# Reviewing an antibody Fv against a Bacillota RNA-binding protein

The site on this RNA-binding protein from Bacillota posed a mixed chemical problem. Exposed leucine and phenylalanine side chains lay among glutamates, a lysine, a histidine and open loop backbone. A binder had to cover the greasy patches while giving the nearby polar groups either partners or access to water.

Target sequence: MSEKIKLETEFITLGQLLKDEGVIATGGQAKWFLRENSVLVNGSPEDRRGKKLHLGDVVVVGDQTFEIE

Starting Fv: VH: QVQLVQSGAEVKKPGSSVKVSCKASGGTFNTMIISWVRQAPGQGLEYLGYINTGRGAANYNEKFKGRVTITADKSTSTAYMELSSLRSEDTAVYYCARSDLDDEDSDTAFDVWGQGTMVTVSS VL: DVVMTQSPLSLPVTLGQPASISCRSSQSLLFEDGDNYLNWFQQRPGQSPRRLIYKASNRDSGVPDRFSGSGSGTDFTLKISRVEAEDVGVYYCMQYLYLPRTFGQGTKLEIK

The two are predicted to dock like this:
């Protein structure tokens, strides 16, 4: 299921995306979640909760796809 | 080392369109964000929007949405800004500026500016 | 939109004396990474803007050490310890945490 995420800021972090979209309950869970689960940013594995996501980036988490716009 | 070179000055009639180019050299175009800013005579700086050149995705200041289109051509390392339905108040110098997404530890936001392109809208 | 308010708008300064420019943001520019997303630019007469300071306090390469930036959150300051003739121009702050990116009104620095 693809979801479009509108930027209100210059960027959002991967951890913030995961929290805002309900993948994790708190930002503190992001580091552990990324170590235990496959997350792709623009087709490449990403394990940093502080990874900045910019306009046009694509994030895949399990069967969910997030497109940054 | 990075340079942004813009197209030359334009004189336009109200209701027409203008397309300003911004060619990048030195650096990796596909990791750049190219932003557009204008300055009316004697006035301050006003943000128009930007493009993520690698993704082809653009974001616009809502004030100009519907009139501004920002694009990029990777093969020529050139970004474009087109403003339509020109009015006399669109008379300004138009600048491009870049950020480099590859340099996450060192902020490059607006660290290099083009020379500016004067657009005059005369009735 | 985030409003950036500069003061003063006109700054006549005696050559060799210090100058100070204030910039206030309607929203905090301090992000959770500990950085403030505020840049300072100088625009000399007839020229494109030039970045002086990034992330509130970091001086760009080639910028004289008489320029310094400080502040956090909503209140920021650009200081010139000893104004030189080449410093004449307009100085802008810009926030780049929120979209759209917004600039202060500018501060015109002149030698009196």
């Amino acid at each position: 299921m693809s979801e479009k995420i509108k930027l209100e800021t210059e960027f959002i972090t991967l951890g913030q995306l995961l929290k805002d979209e309900g993948v994790i309950a708190t930002g503190g869970q992001a580091k552990w979640f990324l170590r235990e689960n496959s997350v792709l940013v623009n087709g490449s594995p990403e394990d940093r909760r502080g990874k900045k996501l910019h306009l046009g980036d694509v994030v895949v988490v399990g069967d969910q796809t997030f497109e940054i716009e | 080392q990075v340079q942004l070179v813009q197209s030359g000055a334009e004189v336009k009639k109200p209701g027409s369109s203008v397309k300003v180019s911004c060619k990048a050299s030195g650096g990796t175009f596909n990791t750049m964000i190219i932003s557009w800013v204008r300055q009316a005579p004697g006035q301050g700086l006003e943000y128009l929007g930007y493009i993520n050149t690698g993704r082809g995705a653009a974001n616009y200041n809502e004030k100009f949405k519907g009139r501004v289109t920002i694009t990029a051509d990777k093969s020529t390392s050139t970004a474009y800004m087109e403003l339509s339905s020109l009015r006399s108040e669109d008379t300004a110098v138009y600048y491009c500026a870049r950020s480099d997404l590859d340099d996450e530890d060192s902020d490059t936001a607006f660290d290099v500016w083009g020379q500016g392109t004067m657009v005059t809208v005369s009735s | 939109d985030v409003v950036m308010t500069q003061s003063p708008l006109s700054l006549p300064v005696t050559l060799g004396q210090p100058a100070s420019i204030s910039c206030r943001s309607s929203q905090s520019l301090l992000f959770e990474d500990g950085d403030n997303y505020l840049n300072w630019f100088q625009q000399r007469p007839g020229q494109s803007p030039r970045r002086l300071i990034y992330k509130a306090s970091n001086r760009d390469s080639g910028v004289p050490d008489r320029f310094s930036g400080s502040g956090s959150g909503t209140d920021f300051t650009l200081k010139i310890s000893r104004v030189e003739a080449e410093d004449v121009g307009v100085y802008y702050c810009m926030q780049y945490l929120y979209l759209p990116r917004t600039f202060g009104q500018g501060t015109k620095l002149e030698i009196k």

All structures were predicted, and the binding outcomes were computed from them, not measured. HC and LC mark the binder's heavy and light chains, each numbered sequentially; residues without a chain label belong to the target.

## 1. HC position 101

HC L101→H, in CDR-H3, ranked lower than the starting design. The leucine had rested against target H54, and the mutant could not be placed reliably. A more polar, less pliable side chain may have suited that contact poorly.

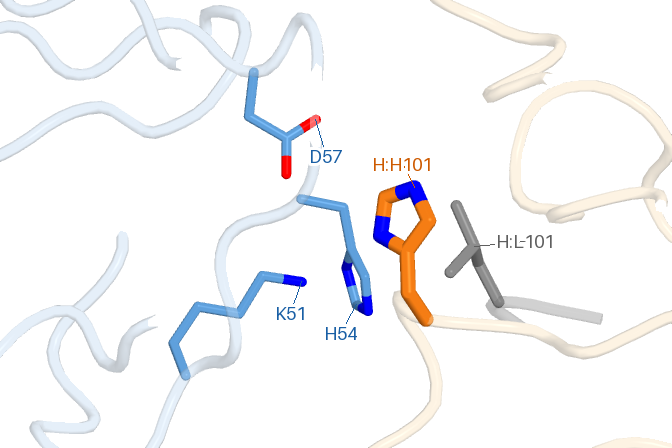
HC L101→H is shown near target K51, H54 and D57, with the old side chain gray, the new one orange and target residues blue. In every panel, a dashed line is a polar contact in that particular model; the discussion ignores those that don't recur across predictions.

## 2. HC position 58, LC positions 98 and 101

Combining HC A58→P, LC Y98→F and LC R101→F gave a predicted loss. The original residues had, respectively, grazed target L55, packed against T9 and formed a salt bridge with E10. No dependable structure emerged, so strain from proline in CDR-H2 and an oily ring beside E10 both remained possible causes.

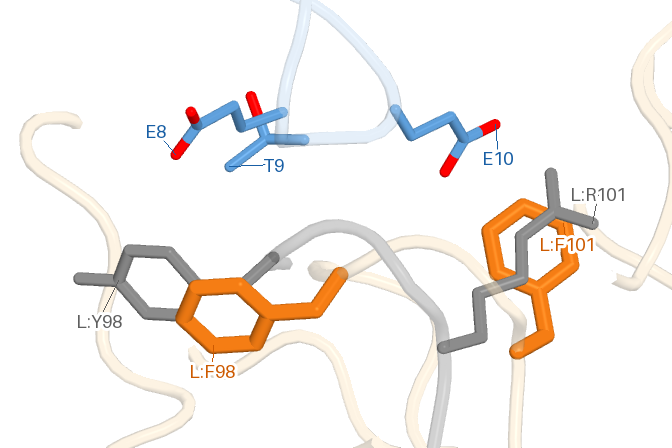
LC Y98→F and LC R101→F appear with target E8, T9 and E10.

## 3. HC position 52, LC position 98

With HC N52→W and LC Y98→K, the Fv was less likely to bind, by the model. The CDR-H2 asparagine had hydrogen-bonded to the backbone of target L55, and the tyrosine had covered T9. The new contacts were uncertain, but tryptophan may have been too bulky for that close polar contact.

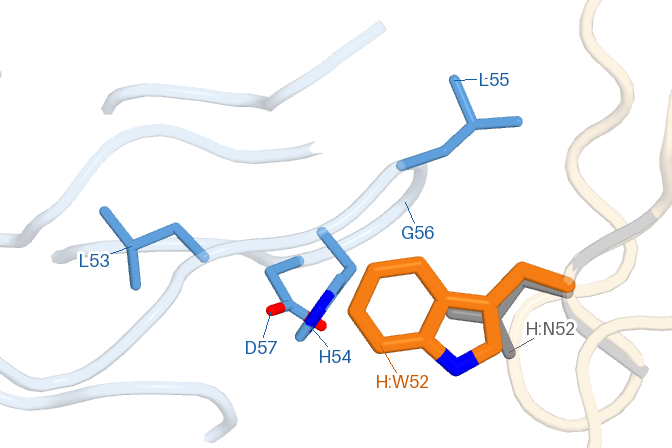
HC N52→W is overlaid on the earlier design's pose, beside target L53, H54, L55, G56 and D57.

## 4. LC positions 31 and 99

The mutant carrying LC F31→H and LC L99→T ranked lower. The CDR-L1 phenylalanine had lain against target F11 and T13, and the CDR-L3 leucine along L7 through E10. Both changes reduced nonpolar surface, a plausible cost, although the model settled on no clear arrangement.

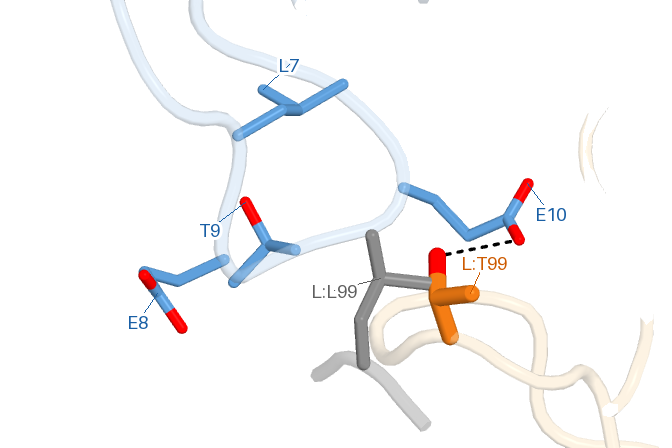
LC L99→T is drawn with target L7, E8, T9 and E10.

## 5. LC positions 33, 98 and 99

LC D33→Y, LC Y98→F and LC L99→F left the ranking about level and were not kept. LC Y33 packed against target R49 in place of the salt bridge to K52, and LC Y37 lost its hydrogen bond to that lysine. LC F98 still covered T9, but LC F99 touched only E10, giving up a backbone hydrogen bond with E8. New heavy-chain contacts with target H54, E10 and D57 may have compensated.

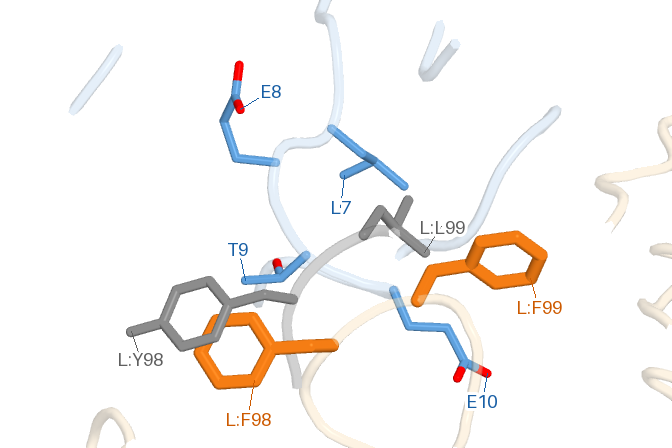
LC L99→F and LC Y98→F are shown beside target L7 through E10.

## 6. HC position 104, LC position 99

HC E104→Y with LC L99→K brought neither a clear predicted gain nor a loss. The tyrosine traded a salt bridge with target R48 for packing against R48 and K51. The lysine kept the backbone bond to E8 but packed against only T9 and E10. Elsewhere, LC D33 lost its salt bridge to K52, while the heavy chain gained one to K51 and contacts with H54 and D57. These exchanges apparently balanced, and the start remained the best design so far.

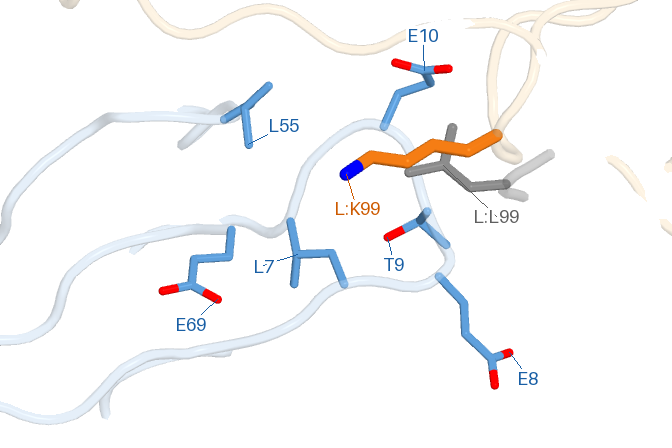
LC L99→K appears with target L7 through E10, L55 and E69.

## 7. HC position 52, LC position 33

Together, HC N52→F and LC D33→Q were predicted to destabilize the complex. The old side chains had bonded to the target's L55 backbone and paired with K52; where the new ones sat was unresolved. Phenylalanine cannot supply asparagine's hydrogen bond, which may have mattered, though neither aromatic replacement of HC N52 was tested alone.

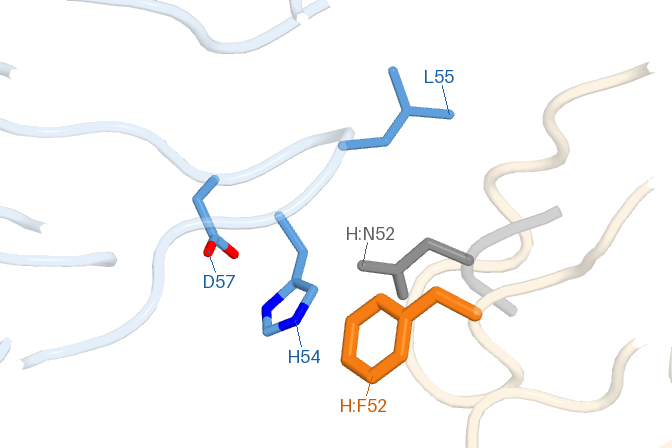
HC N52→F is drawn near target H54, L55 and D57.

## 8. HC position 101, LC position 101

Pairing HC L101→H with LC R101→Y ranked lower. The changes replaced partners of target H54 and E10 and left no trustworthy pose. Because the histidine had already been unfavorable alone, the result said little about the tyrosine.

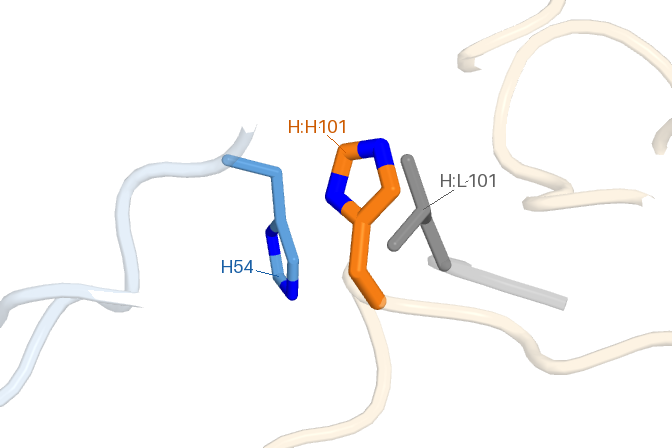
HC L101→H is shown beside target H54.

## 9. LC position 96

LC Y96→P alone was a predicted loss. The tyrosine had only brushed target E10, and the mutant's placement was uncertain, so contacts did not explain the result. Proline restricts the backbone and may have distorted CDR-L3 next to its hydrogen bonds with E8 and E10.

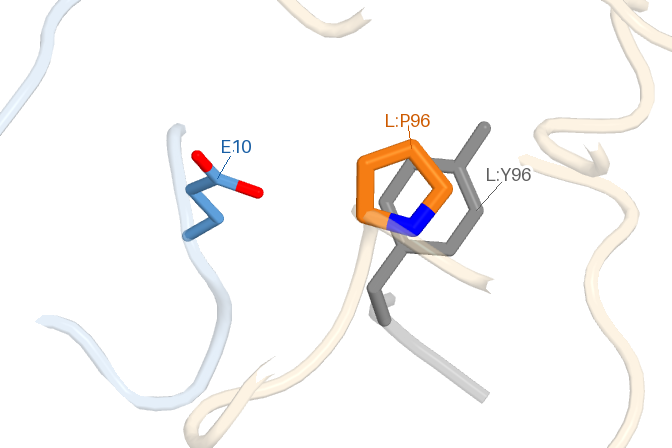
LC Y96→P appears next to target E10.

## 10. HC positions 50 and 107

HC Y50→I with HC D107→Y ranked higher and became the best design so far. The isoleucine retained little of the old ring's contact with target L55. In CDR-H3, where the aspartate had lacked a steady partner, the new tyrosine packed against H54 as HC L101 let go of it. HC D105 also gained a salt bridge to R48. Aromatic cover for H54 was a plausible benefit, but neither change was isolated.

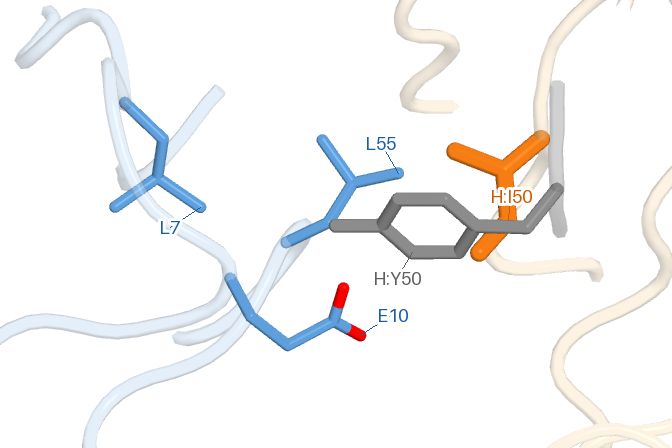
HC Y50→I is drawn with target L7, E10 and L55.

## 11. LC positions 96, 98 and 99

Adding LC Y96→S, LC Y98→H and LC L99→R produced a predicted gain, and all three were carried forward. The serine and histidine only skimmed the target. The arginine preserved leucine's packing and backbone bond to E8, then added a salt bridge with E10 and hydrogen bonds to the backbones of L7, T9 and E69. Its long stem and charged, donor-rich tip seemed well matched to this acidic loop, though the credit belonged to the set. Meanwhile, LC R101 gained packing against E10, and HC D105 lost its salt bridge.

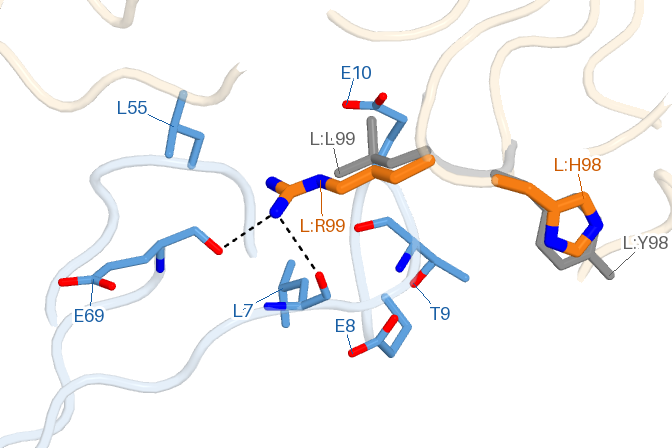
LC L99→R and LC Y98→H are shown with target L7 through E10, L55 and E69.

## 12. HC position 51, LC positions 33 and 97

A mutant with HC I51→G, LC D33→F and LC L97→G was far less likely to bind, by the model, than the best design so far. The isoleucine had scarcely reached target L55, the aspartate had paired with K52, and the leucine had covered F11 while its backbone bonded to E10. No reliable complex was obtained. The glycines may have loosened CDR-H2 and CDR-L3, compounding the removal of packing and charge.

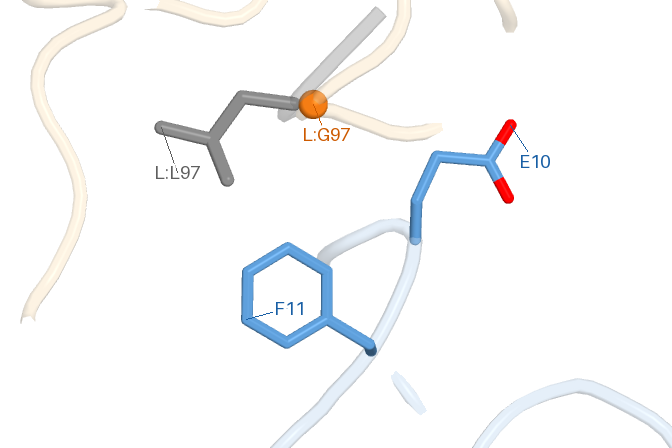
LC L97→G appears beside target E10 and F11.

## 13. HC position 108, LC position 32

HC T108→F and LC E32→P were predicted to stabilize the complex, and both were kept. The threonine had made no lasting contact, whereas phenylalanine reached target E10, F11 and H54, spanning two loops of the site. The proline gave up glutamate's contact with T13, while neighboring LC F31 gained I12. The new ring offered the most visible explanation, but reshaping of CDR-L1 could also have helped.

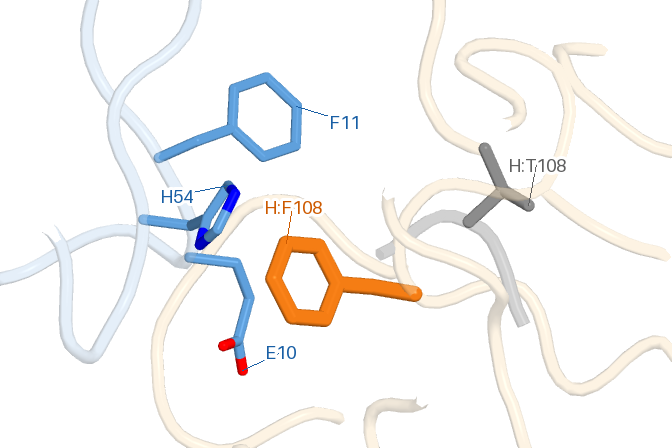
HC T108→F is drawn with target E10, F11 and H54.

## 14. LC position 101

On its own, LC R101→S ranked higher and was adopted. The arginine had packed against target E10 and formed a salt bridge with it; serine hardly reached it, while HC Y107 gained a hydrogen bond to H54. With LC R99 already pairing with E10 and HC F108 against it, a smaller neutral residue may have relieved crowding or surplus charge.

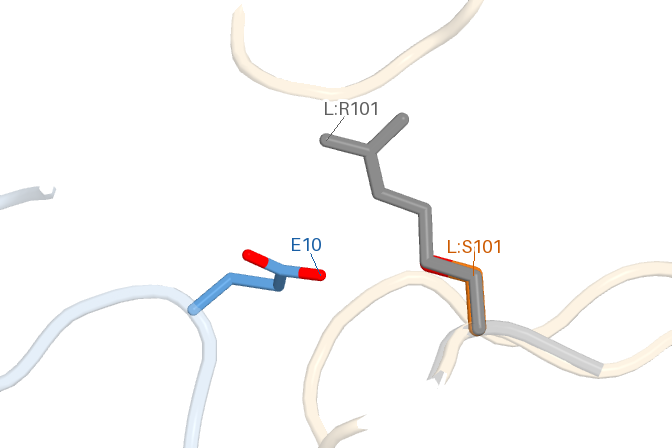
LC R101→S is shown near target E10.

## 15. HC position 57, LC position 99

HC A57→I with LC R99→K gave a large predicted loss and was set aside. Isoleucine contacted target L55 as alanine had. Lysine kept the packing and the bonds to the E8 and E69 backbones, but lost those to L7 and T9 and the E10 salt bridge. New contacts from HC N52 to L55 and LC S101 to E10 did not make up the difference. Lysine probably could not replace arginine's branched network, though extra bulk at HC position 57 may have contributed.

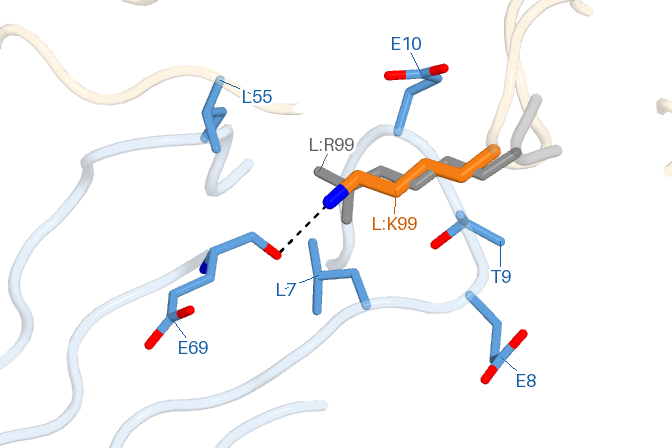
LC R99→K appears with target L7 through E10, L55 and E69.

## The resulting design and what the target favored

Mutant 14 was the best overall and ranked far higher than the start, with a confidently predicted interface. It carried HC Y50→I, HC D107→Y, HC T108→F, LC E32→P, LC Y96→S, LC Y98→H, LC L99→R and LC R101→S.

Final Fv: VH: QVQLVQSGAEVKKPGSSVKVSCKASGGTFNTMIISWVRQAPGQGLEYLGIINTGRGAANYNEKFKGRVTITADKSTSTAYMELSSLRSEDTAVYYCARSDLDDEDSYFAFDVWGQGTMVTVSS VL: DVVMTQSPLSLPVTLGQPASISCRSSQSLLFPDGDNYLNWFQQRPGQSPRRLIYKASNRDSGVPDRFSGSGSGTDFTLKISRVEAEDVGVYYCMQSLHRPSTFGQGTKLEIK

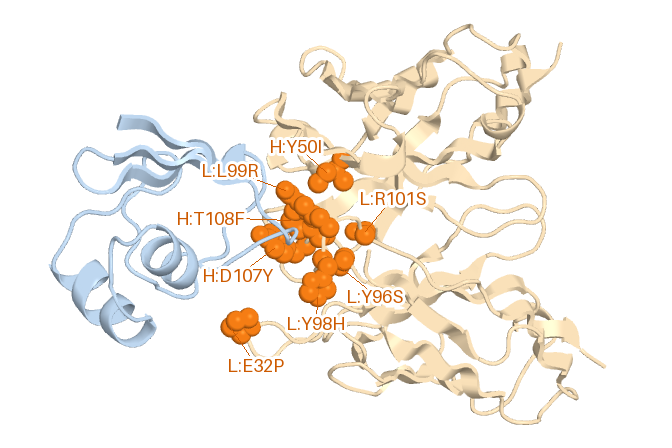
The whole final complex is shown with the target pale blue, the binder pale orange and side chains that differ from the start as orange spheres.

The predictions favored arginine at LC position 99 against the target's acidic L7 to E10 loop, with LC L97 adding backbone pairing and packing. They also favored aromatic cover around target F11 and H54 from HC Y107, HC F108, LC F31 and LC Y37, supported by HC L101. Target K52 was met by acidic LC D33 and HC E104. Around L55 and G56, HC N52 and HC R55 supplied hydrogen bonds to the backbone, while HC I50, HC A57 and HC N59 packed against the leucine. Once E10 had another partner, serine was preferred to arginine at LC position 101.

The clearest changes to avoid, each a predicted loss alone, were HC L101→H and LC Y96→P. Combined mutants gave less certain warnings against aromatics at HC position 52 or LC position 101, glycines at HC position 51 or LC position 97, and treating lysine as a substitute for LC R99.